Client: My target is ribosomal RNA large subunit methyltransferase H from Betaproteobacteria. The site spans several helices and their neighbouring loops.

Target sequence: MKLRLLTLGQRMPAWVTEASRTYAARMPREFSLDVVELRAAPRQDGRTREQLLTREADDLLTTLGSTPFHALDERGSLWTTLELAKKLEQAQQTGDSLAFVIGSADGLHPRIFQHSRAPLALSRMTLPHGLARVLMVEQLYRAVMILKGHPYHRDS

Starting minibinder: GDKDDDENKLSKKQLKGLMEEAKGSKDGPRTMFVILIYAANQAEDDADEDFFEVVEKLFAKYFKNFSKDDRKEIKKELKKAKKKIKEKLKAAQ

This is the structural model for those sequences.
């Protein structure tokens, strides 16, 4: 199973990148995680918020292709780690890849939510982009550890 | 504005609010752990003693919410961050 985390953002501090890389490197082969950084659209060009979000949505959807994904949004479902593990197990059983999408500080265009599976929330509060990334990667790692600790789900 | 405040950084107010929200959630202790470690790393990177003091106070405030293993790891990371902050401030003199 291939997991992808698509992030829209400016340059990350090195310690944010390292924290994310550490969890991604600890993922077992059957749950490989690729953290894909996409640049946020330049804000200095005098473009409207709508124009910026549209450009970012085009880039995200092009990168995702046909990969099913959950957009991160503070209004989404607050999944427990166990619920996330069940979603990963379901995707693994069907041979699907799965992606997660974190927008910029300005959020995501509504078209992303039209193509998204049920949006996921890490918090009802707006998170700093770097924190959202580290939290998402840590939650994915913990969900995978749950699956590895529950062998009864592997009998099929 | 928001761009000038570095979108990756927590304010003291955001940190306090996120910790309180996480306390109320089903996976709260683990979420609180990640938030505190993130905040400690931010304080270390910025060499910000005032922000680090808030991190320490929140660890003390929510101490009972953490597992024994998480408490041990947080203590280790806070000790490391505090040492690094002092080293950076001394080197900048």
């Amino acid at each position: 199973m291939k997991l992808r985390l698509l992030t829209l953002g400016q340059r990350m501090p090195a310690w944010v990148t390292e924290a994310s890389r550490t969890y991604a490197a600890r993922m077992p082969r059957e749950f490989s995680l690729d953290v894909v950084e996409l640049r946020a659209a330049p804000r200095q060009d005098g473009r409207t918020r709508e124009q910026l979000l549209t450009r970012e949505a085009d880039d995200l959807l092009t990168t995702l292709g046909s990969t099913p994904f959950h957009a991160l949004d503070e209004r989404g479902s607050l999944w427990t780690t166990l619920e996330l593990a069940k979603k990963l197990e379901q995707a693994q059983q069907t041979g699907d890849s799965l992606a997660f999408v974190i927008g910029s500080a300005d959020g995501l265009h509504p078209r992303i939510f039209q193509h998204s599976r049920a949006p996921l929330a890490l918090s009802r509060m707006t998170l700093p982009h770097g924190l959202a990334r580290v939290l998402m990667v840590e939650q994915l790692y913990r969900a995978v550890m749950i699956l590895k600790g529950h062998p009864y789900h592997r009998d099929s | 504005g928001d761009k000038d405040d570095d979108e990756n950084k927590l304010s003291k107010k955001q940190l306090k609010g996120l910790m309180e929200e996480a306390k109320g959630s089903k996976d709260g202790p683990r979420t609180m752990f990640v938030i505190l470690i993130y905040a400690a790393n931010q304080a270390e990177d910025d060499a910000d003693e005032d922000f680090f003091e808030v991190v320490e106070k929140l660890f003390a405030k929510y101490f009972k919410n953490f597992s024994k293993d998480d408490r041990k790891e947080i203590k280790k990371e806070l000790k490391k961050a505090k040492k690094k902050i002092k080293e950076k401030l001394k080197a900048a003199q």

Consultant: Every structure and binding outcome here is computed, not measured. Each step mutates the incumbent, the best binder so far.

Client: Could E to D at position 21, with Y to P at position 38, boost binding?

Consultant: No, predicted binding falls sharply. Originally, binder E21 in helix 1 hydrogen-bonds to target S123 and the R124 backbone, while binder Y38 in helix 2 nestles against target W15, V16, G130, L131 and V134. The mutant cannot be placed reliably. Proline may disrupt the helix, though neither mutation is tested alone.

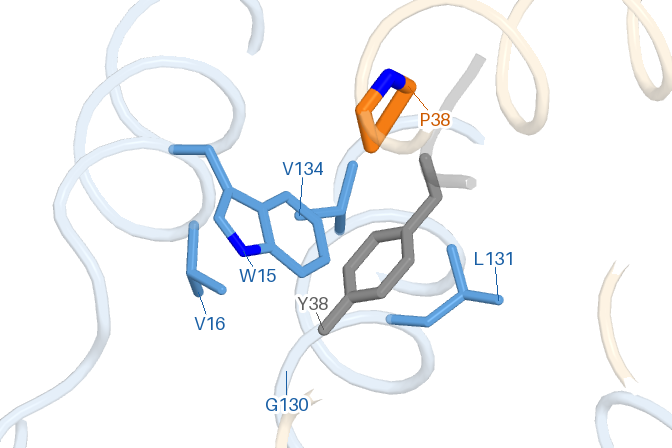
Y to P at position 38, old side chain gray and new orange, with target W15, V16 and L131 in blue. The close-ups each come from a single predicted structure, whose polar contacts are dashed; the description keeps to bonds found in a majority of the models.

Client: How do N to L at position 8 and Y to L at position 38 affect recognition?

Consultant: Modelled recognition suffers greatly, and no dependable pose emerges. Binder N8, in a loop, and Y38 hydrogen-bond to the target backbone at G130 and L131, respectively. Leucine side chains cannot do that, which may contribute.

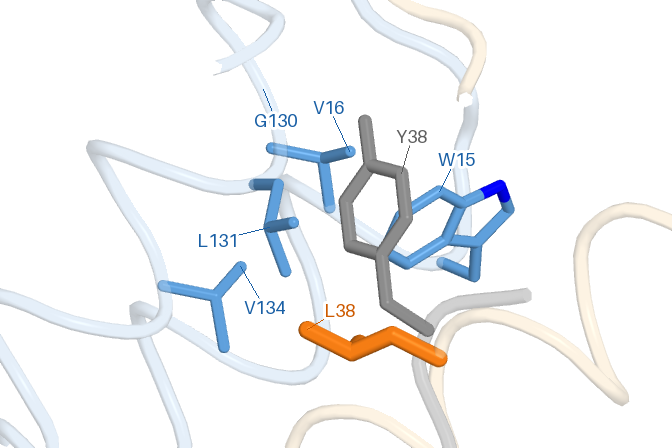
Y to L at position 38, beside target W15, G130 and L131.

Client: Predict the consequence of E to L at position 7 and E to W at position 21.

Consultant: Probably much weaker engagement. Binder loop residue 7 still touches target A105 but loses its backbone hydrogen bond with H129. Binder W21 rests against target S123 and M125 without glutamate's hydrogen bonds. Hydrophobic bulk seems a poor substitute for these polar links.

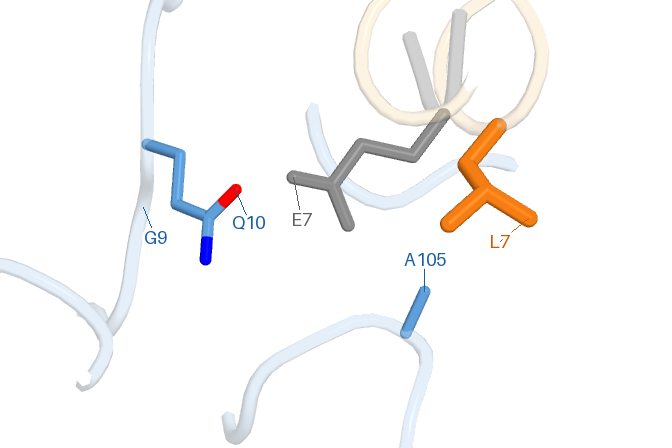
E to L at position 7, near target G9, Q10 and A105.

Client: Could K to Y at position 26 strengthen binding?

Consultant: No, predicted binding stays level, so the incumbent remains. Either side chain lies against target T80, suggesting a tolerant loop position, although binder D27 loses its hydrogen bond to the target's T81 backbone.

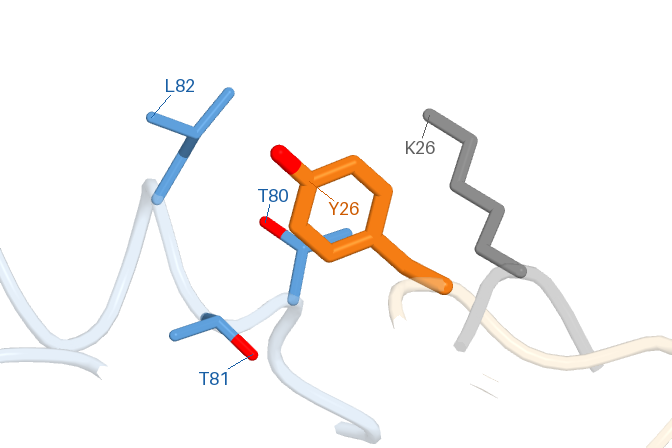
K to Y at position 26, near target T80, T81 and L82.

Client: What happens to recognition with L to G at position 18 and I to V at position 35?

Consultant: It is predicted to suffer badly. Binder L18 covers target M125 and L127, whereas glycine only grazes M125. Binder position 35 makes marginal contact either way. Lost hydrophobic packing and a less stable helix 1 are plausible causes.

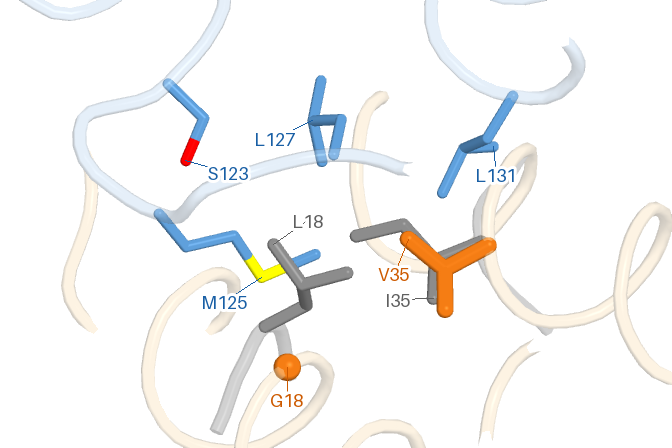
L to G at position 18 and I to V at position 35, with target M125, L127 and L131.

Client: What do you expect from R to S at position 30 and N to H at position 41?

Consultant: Probably stronger engagement, making this the incumbent. In helix 2, binder R30 forms a salt bridge with target E138 but sits near positively charged R142. Serine hydrogen-bonds to both, presumably easing repulsion. Binder H41 adds a hydrogen bond to target W15, and binder V34, I35 and I37 gain packing. Either mutation could be responsible.

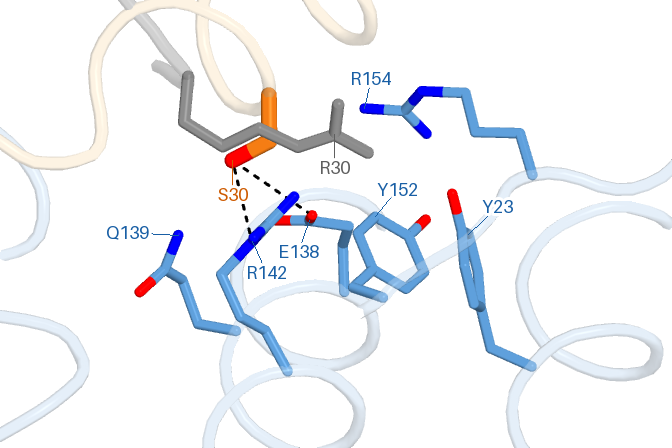
R to S at position 30, near target E138 and R142.

Client: Could N to Y at position 65 boost binding?

Consultant: No, computed binding is about the same, so the mutation is dropped. Neither residue at this helix 3 position makes lasting contact with the target.

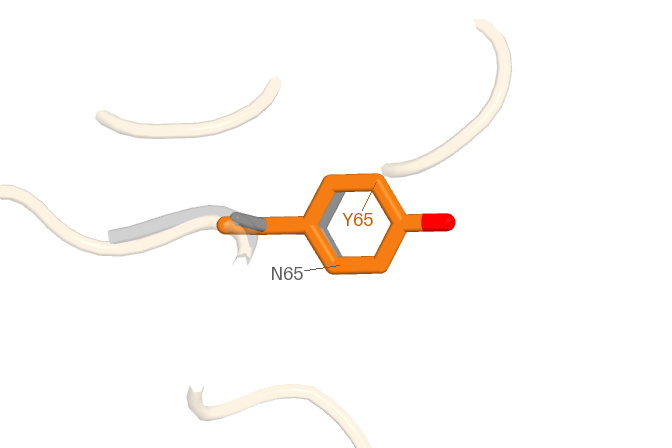
N to Y at position 65, with no target residue close enough to draw.

Client: Help me understand the effect of S to R at position 30 with F to H at position 33.

Consultant: Predicted recognition suffers severely, leaving no trustworthy pose. The step removes binder S30's hydrogen bonds and replaces F33, which leans on target R154. The starting binder docks with R30, so suspicion falls on H33 or the combination.

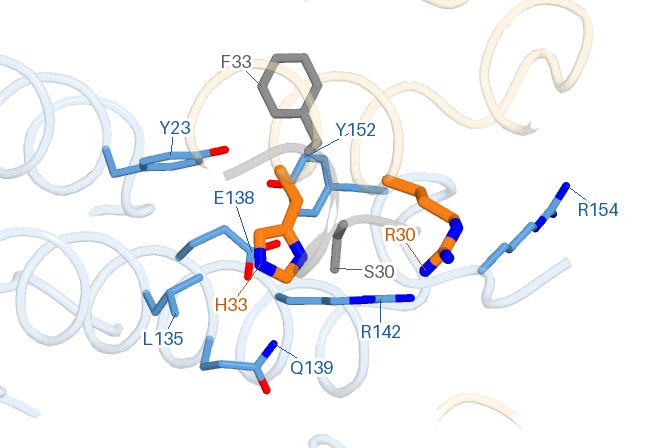
S to R at position 30 and F to H at position 33, near target E138, R142 and R154.

Client: Predict engagement after E to K at position 21 and I to E at position 37.

Consultant: Probably weaker. Binder K21 touches target M125 but gives up the bonds to S123 and R124. Binder E37 loses isoleucine's contact with target W15 and only brushes Y23. Packing by binder L10 and L18 also thins, so the cost may be distributed.

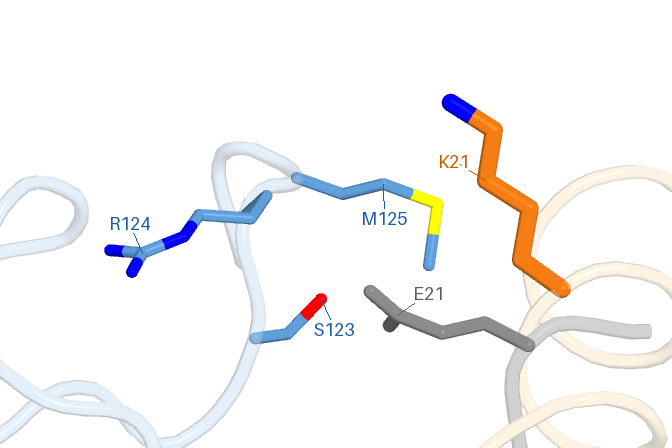
E to K at position 21, beside target S123, R124 and M125.

Client: Could E to N at position 21 and I to V at position 37 improve binding?

Consultant: No, it likely stays level in the model, and the incumbent stands. Binder N21 keeps a hydrogen bond to target S123, while binder V37 no longer reaches target W15. That contact and the R124 bond therefore look dispensable here.

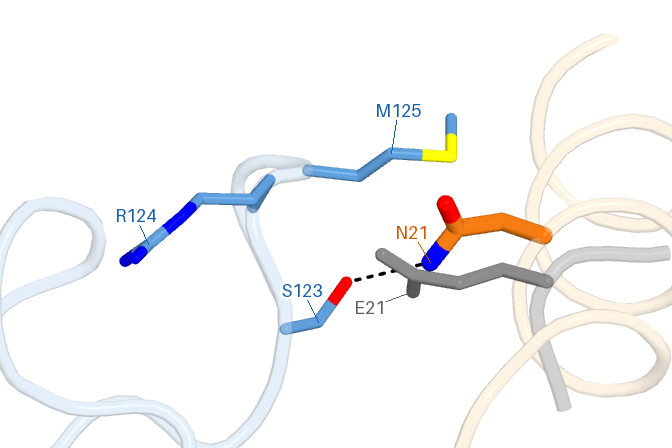
E to N at position 21, beside target S123, R124 and M125.

Client: How does recognition respond to G to M at position 17 and I to F at position 35?

Consultant: It is expected to suffer greatly. Binder M17 gains fuller contact with target M125, and binder F35 reaches target L127 as well as L131. However, the binder shifts, separating its I37 from target W15 and its Y38 from target V16. The added bulk may push it out of place.

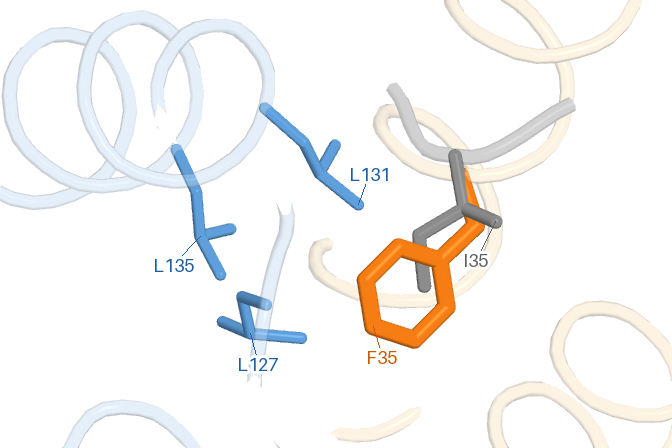
I to F at position 35, among target L127, L131 and L135.

Client: What follows from D to Y at position 27 and V to F at position 34?

Consultant: Probably weaker engagement. Binder D27 hydrogen-bonds to target T81 through both its side chain and backbone, while tyrosine makes no stable contact. Binder F34 reaches target W15 and Y23 but leaves L135. The new aromatic contacts apparently fail to offset the losses.

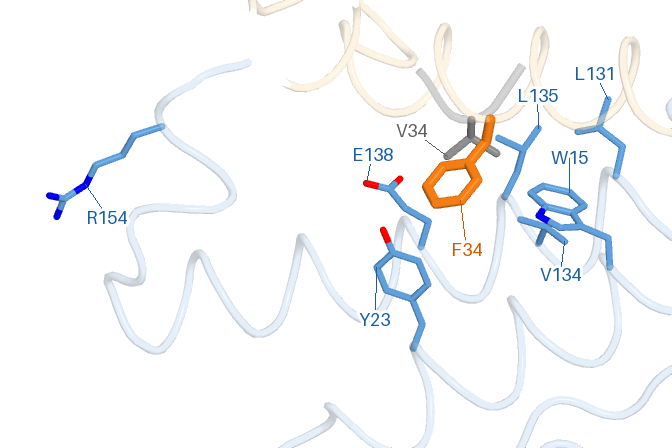
V to F at position 34, among target W15, Y23, V134 and L135.

Client: Could T to R at position 31 boost binding?

Consultant: Yes, predicted binding improves, and this becomes the incumbent. Binder T31, in helix 2, only skims target L135 and Q139. Arginine hydrogen-bonds to the target backbone at W79 and L122, probably because its long side chain reaches carbonyls that threonine cannot.

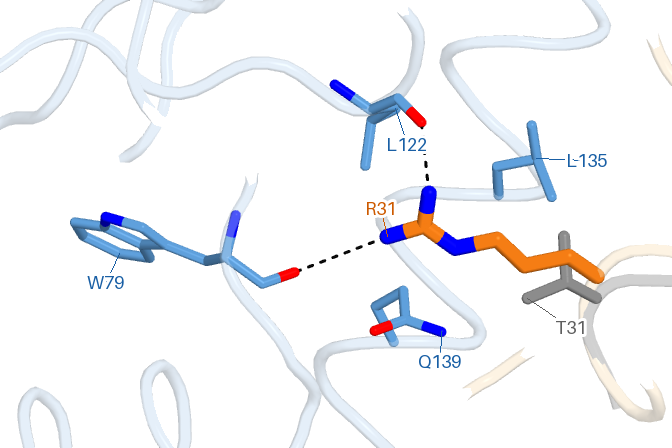
T to R at position 31, with target W79, L122, L135 and Q139.

Client: What do R to F at position 31 and Y to L at position 38 do to recognition?

Consultant: Modelled recognition drops steeply. Binder F31 touches target L122, M125 and L135 but cannot make arginine's hydrogen bonds. Binder L38 keeps target W15 and L131 but loses V16 and G130. Both mutations may contribute.

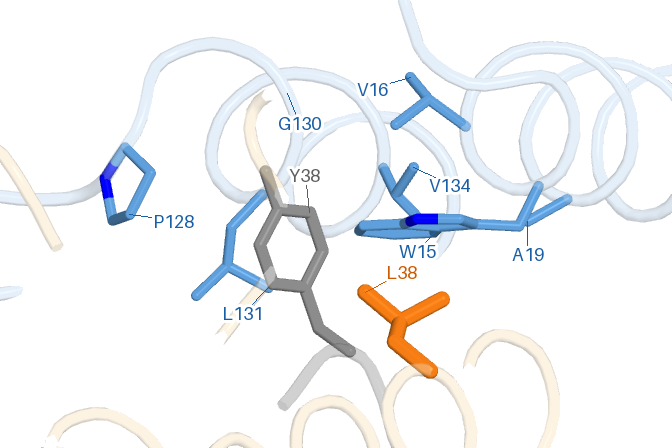
Y to L at position 38, near target W15, V16, G130 and L131.

Client: Predict the consequence of D to F at position 4 and D to N at position 70.

Consultant: Probably stronger engagement, so both join the incumbent. Binder loop residue D4 scarcely meets target R11, whereas phenylalanine settles against target P13. Aromatic rings pair well with proline, and binder position 70 in helix 4 makes no persistent contact, so F4 is the likelier contributor, though it is not tested alone.

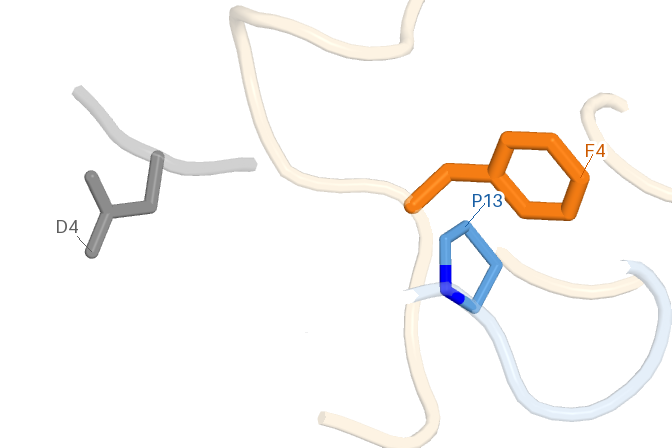
D to F at position 4, beside target P13, with the old binder laid onto the new pose.

Client: Could G to S at position 1 and K to G at position 64 strengthen binding?

Consultant: No, predicted binding is far weaker. The binder's first residue merely trades glancing contacts with target M12 and A14 for R11, and binder position 64 stays off the interface. Binder D27 loses contact with target T80, but the contacts don't explain so large a drop.

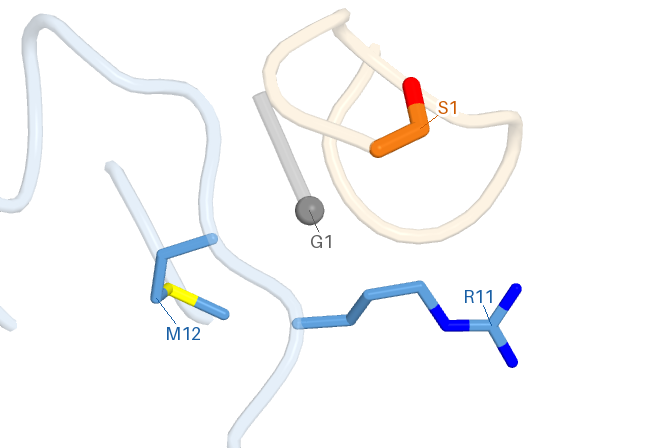
G to S at position 1, near target R11 and M12.

Client: Which design comes out best?

Consultant: The one carrying F4, S30, R31, H41 and N70, which is predicted to bind far better than the start.

Final sequence: GDKFDDENKLSKKQLKGLMEEAKGSKDGPSRMFVILIYAAHQAEDDADEDFFEVVEKLFAKYFKNFSKDNRKEIKKELKKAKKKIKEKLKAAQ

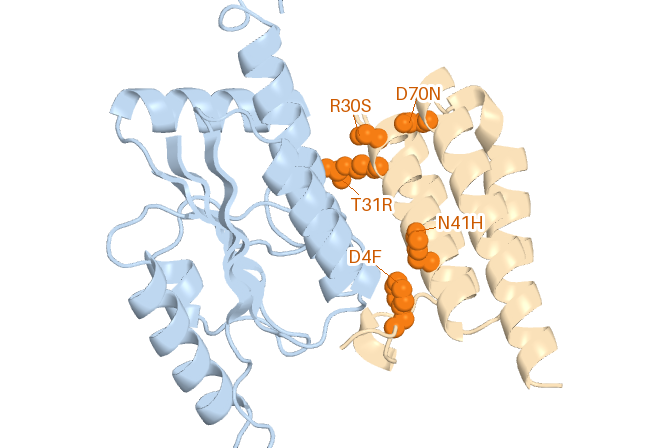
The final complex, target pale blue and binder pale orange, with side chains that differ from the start as orange spheres.

Client: What does this target want from a binder?

Consultant: The predictions favor a hydrophobic centre edged with hydrogen bonds. Binder L10, L18, V34 and I35 supply aliphatic packing across target M125, L127, L131 and L135. Rings suit the neighbouring patch, with binder Y38 and H41 against target W15, and binder F4 against target P13.

For polar contacts, they favor a long donor at binder position 31 for the target's W79 and L122 backbone, the only gain traced to a single mutation. They also favor a small polar residue at 30 near target R142, and hydrogen-bonding side chains at 8, 21 and 27 for target G130, S123 and T81.

Judging from paired mutations, they disfavor proline or leucine at binder position 38, glycine at 18, tryptophan or lysine at 21, and extra bulk at 34 or 35.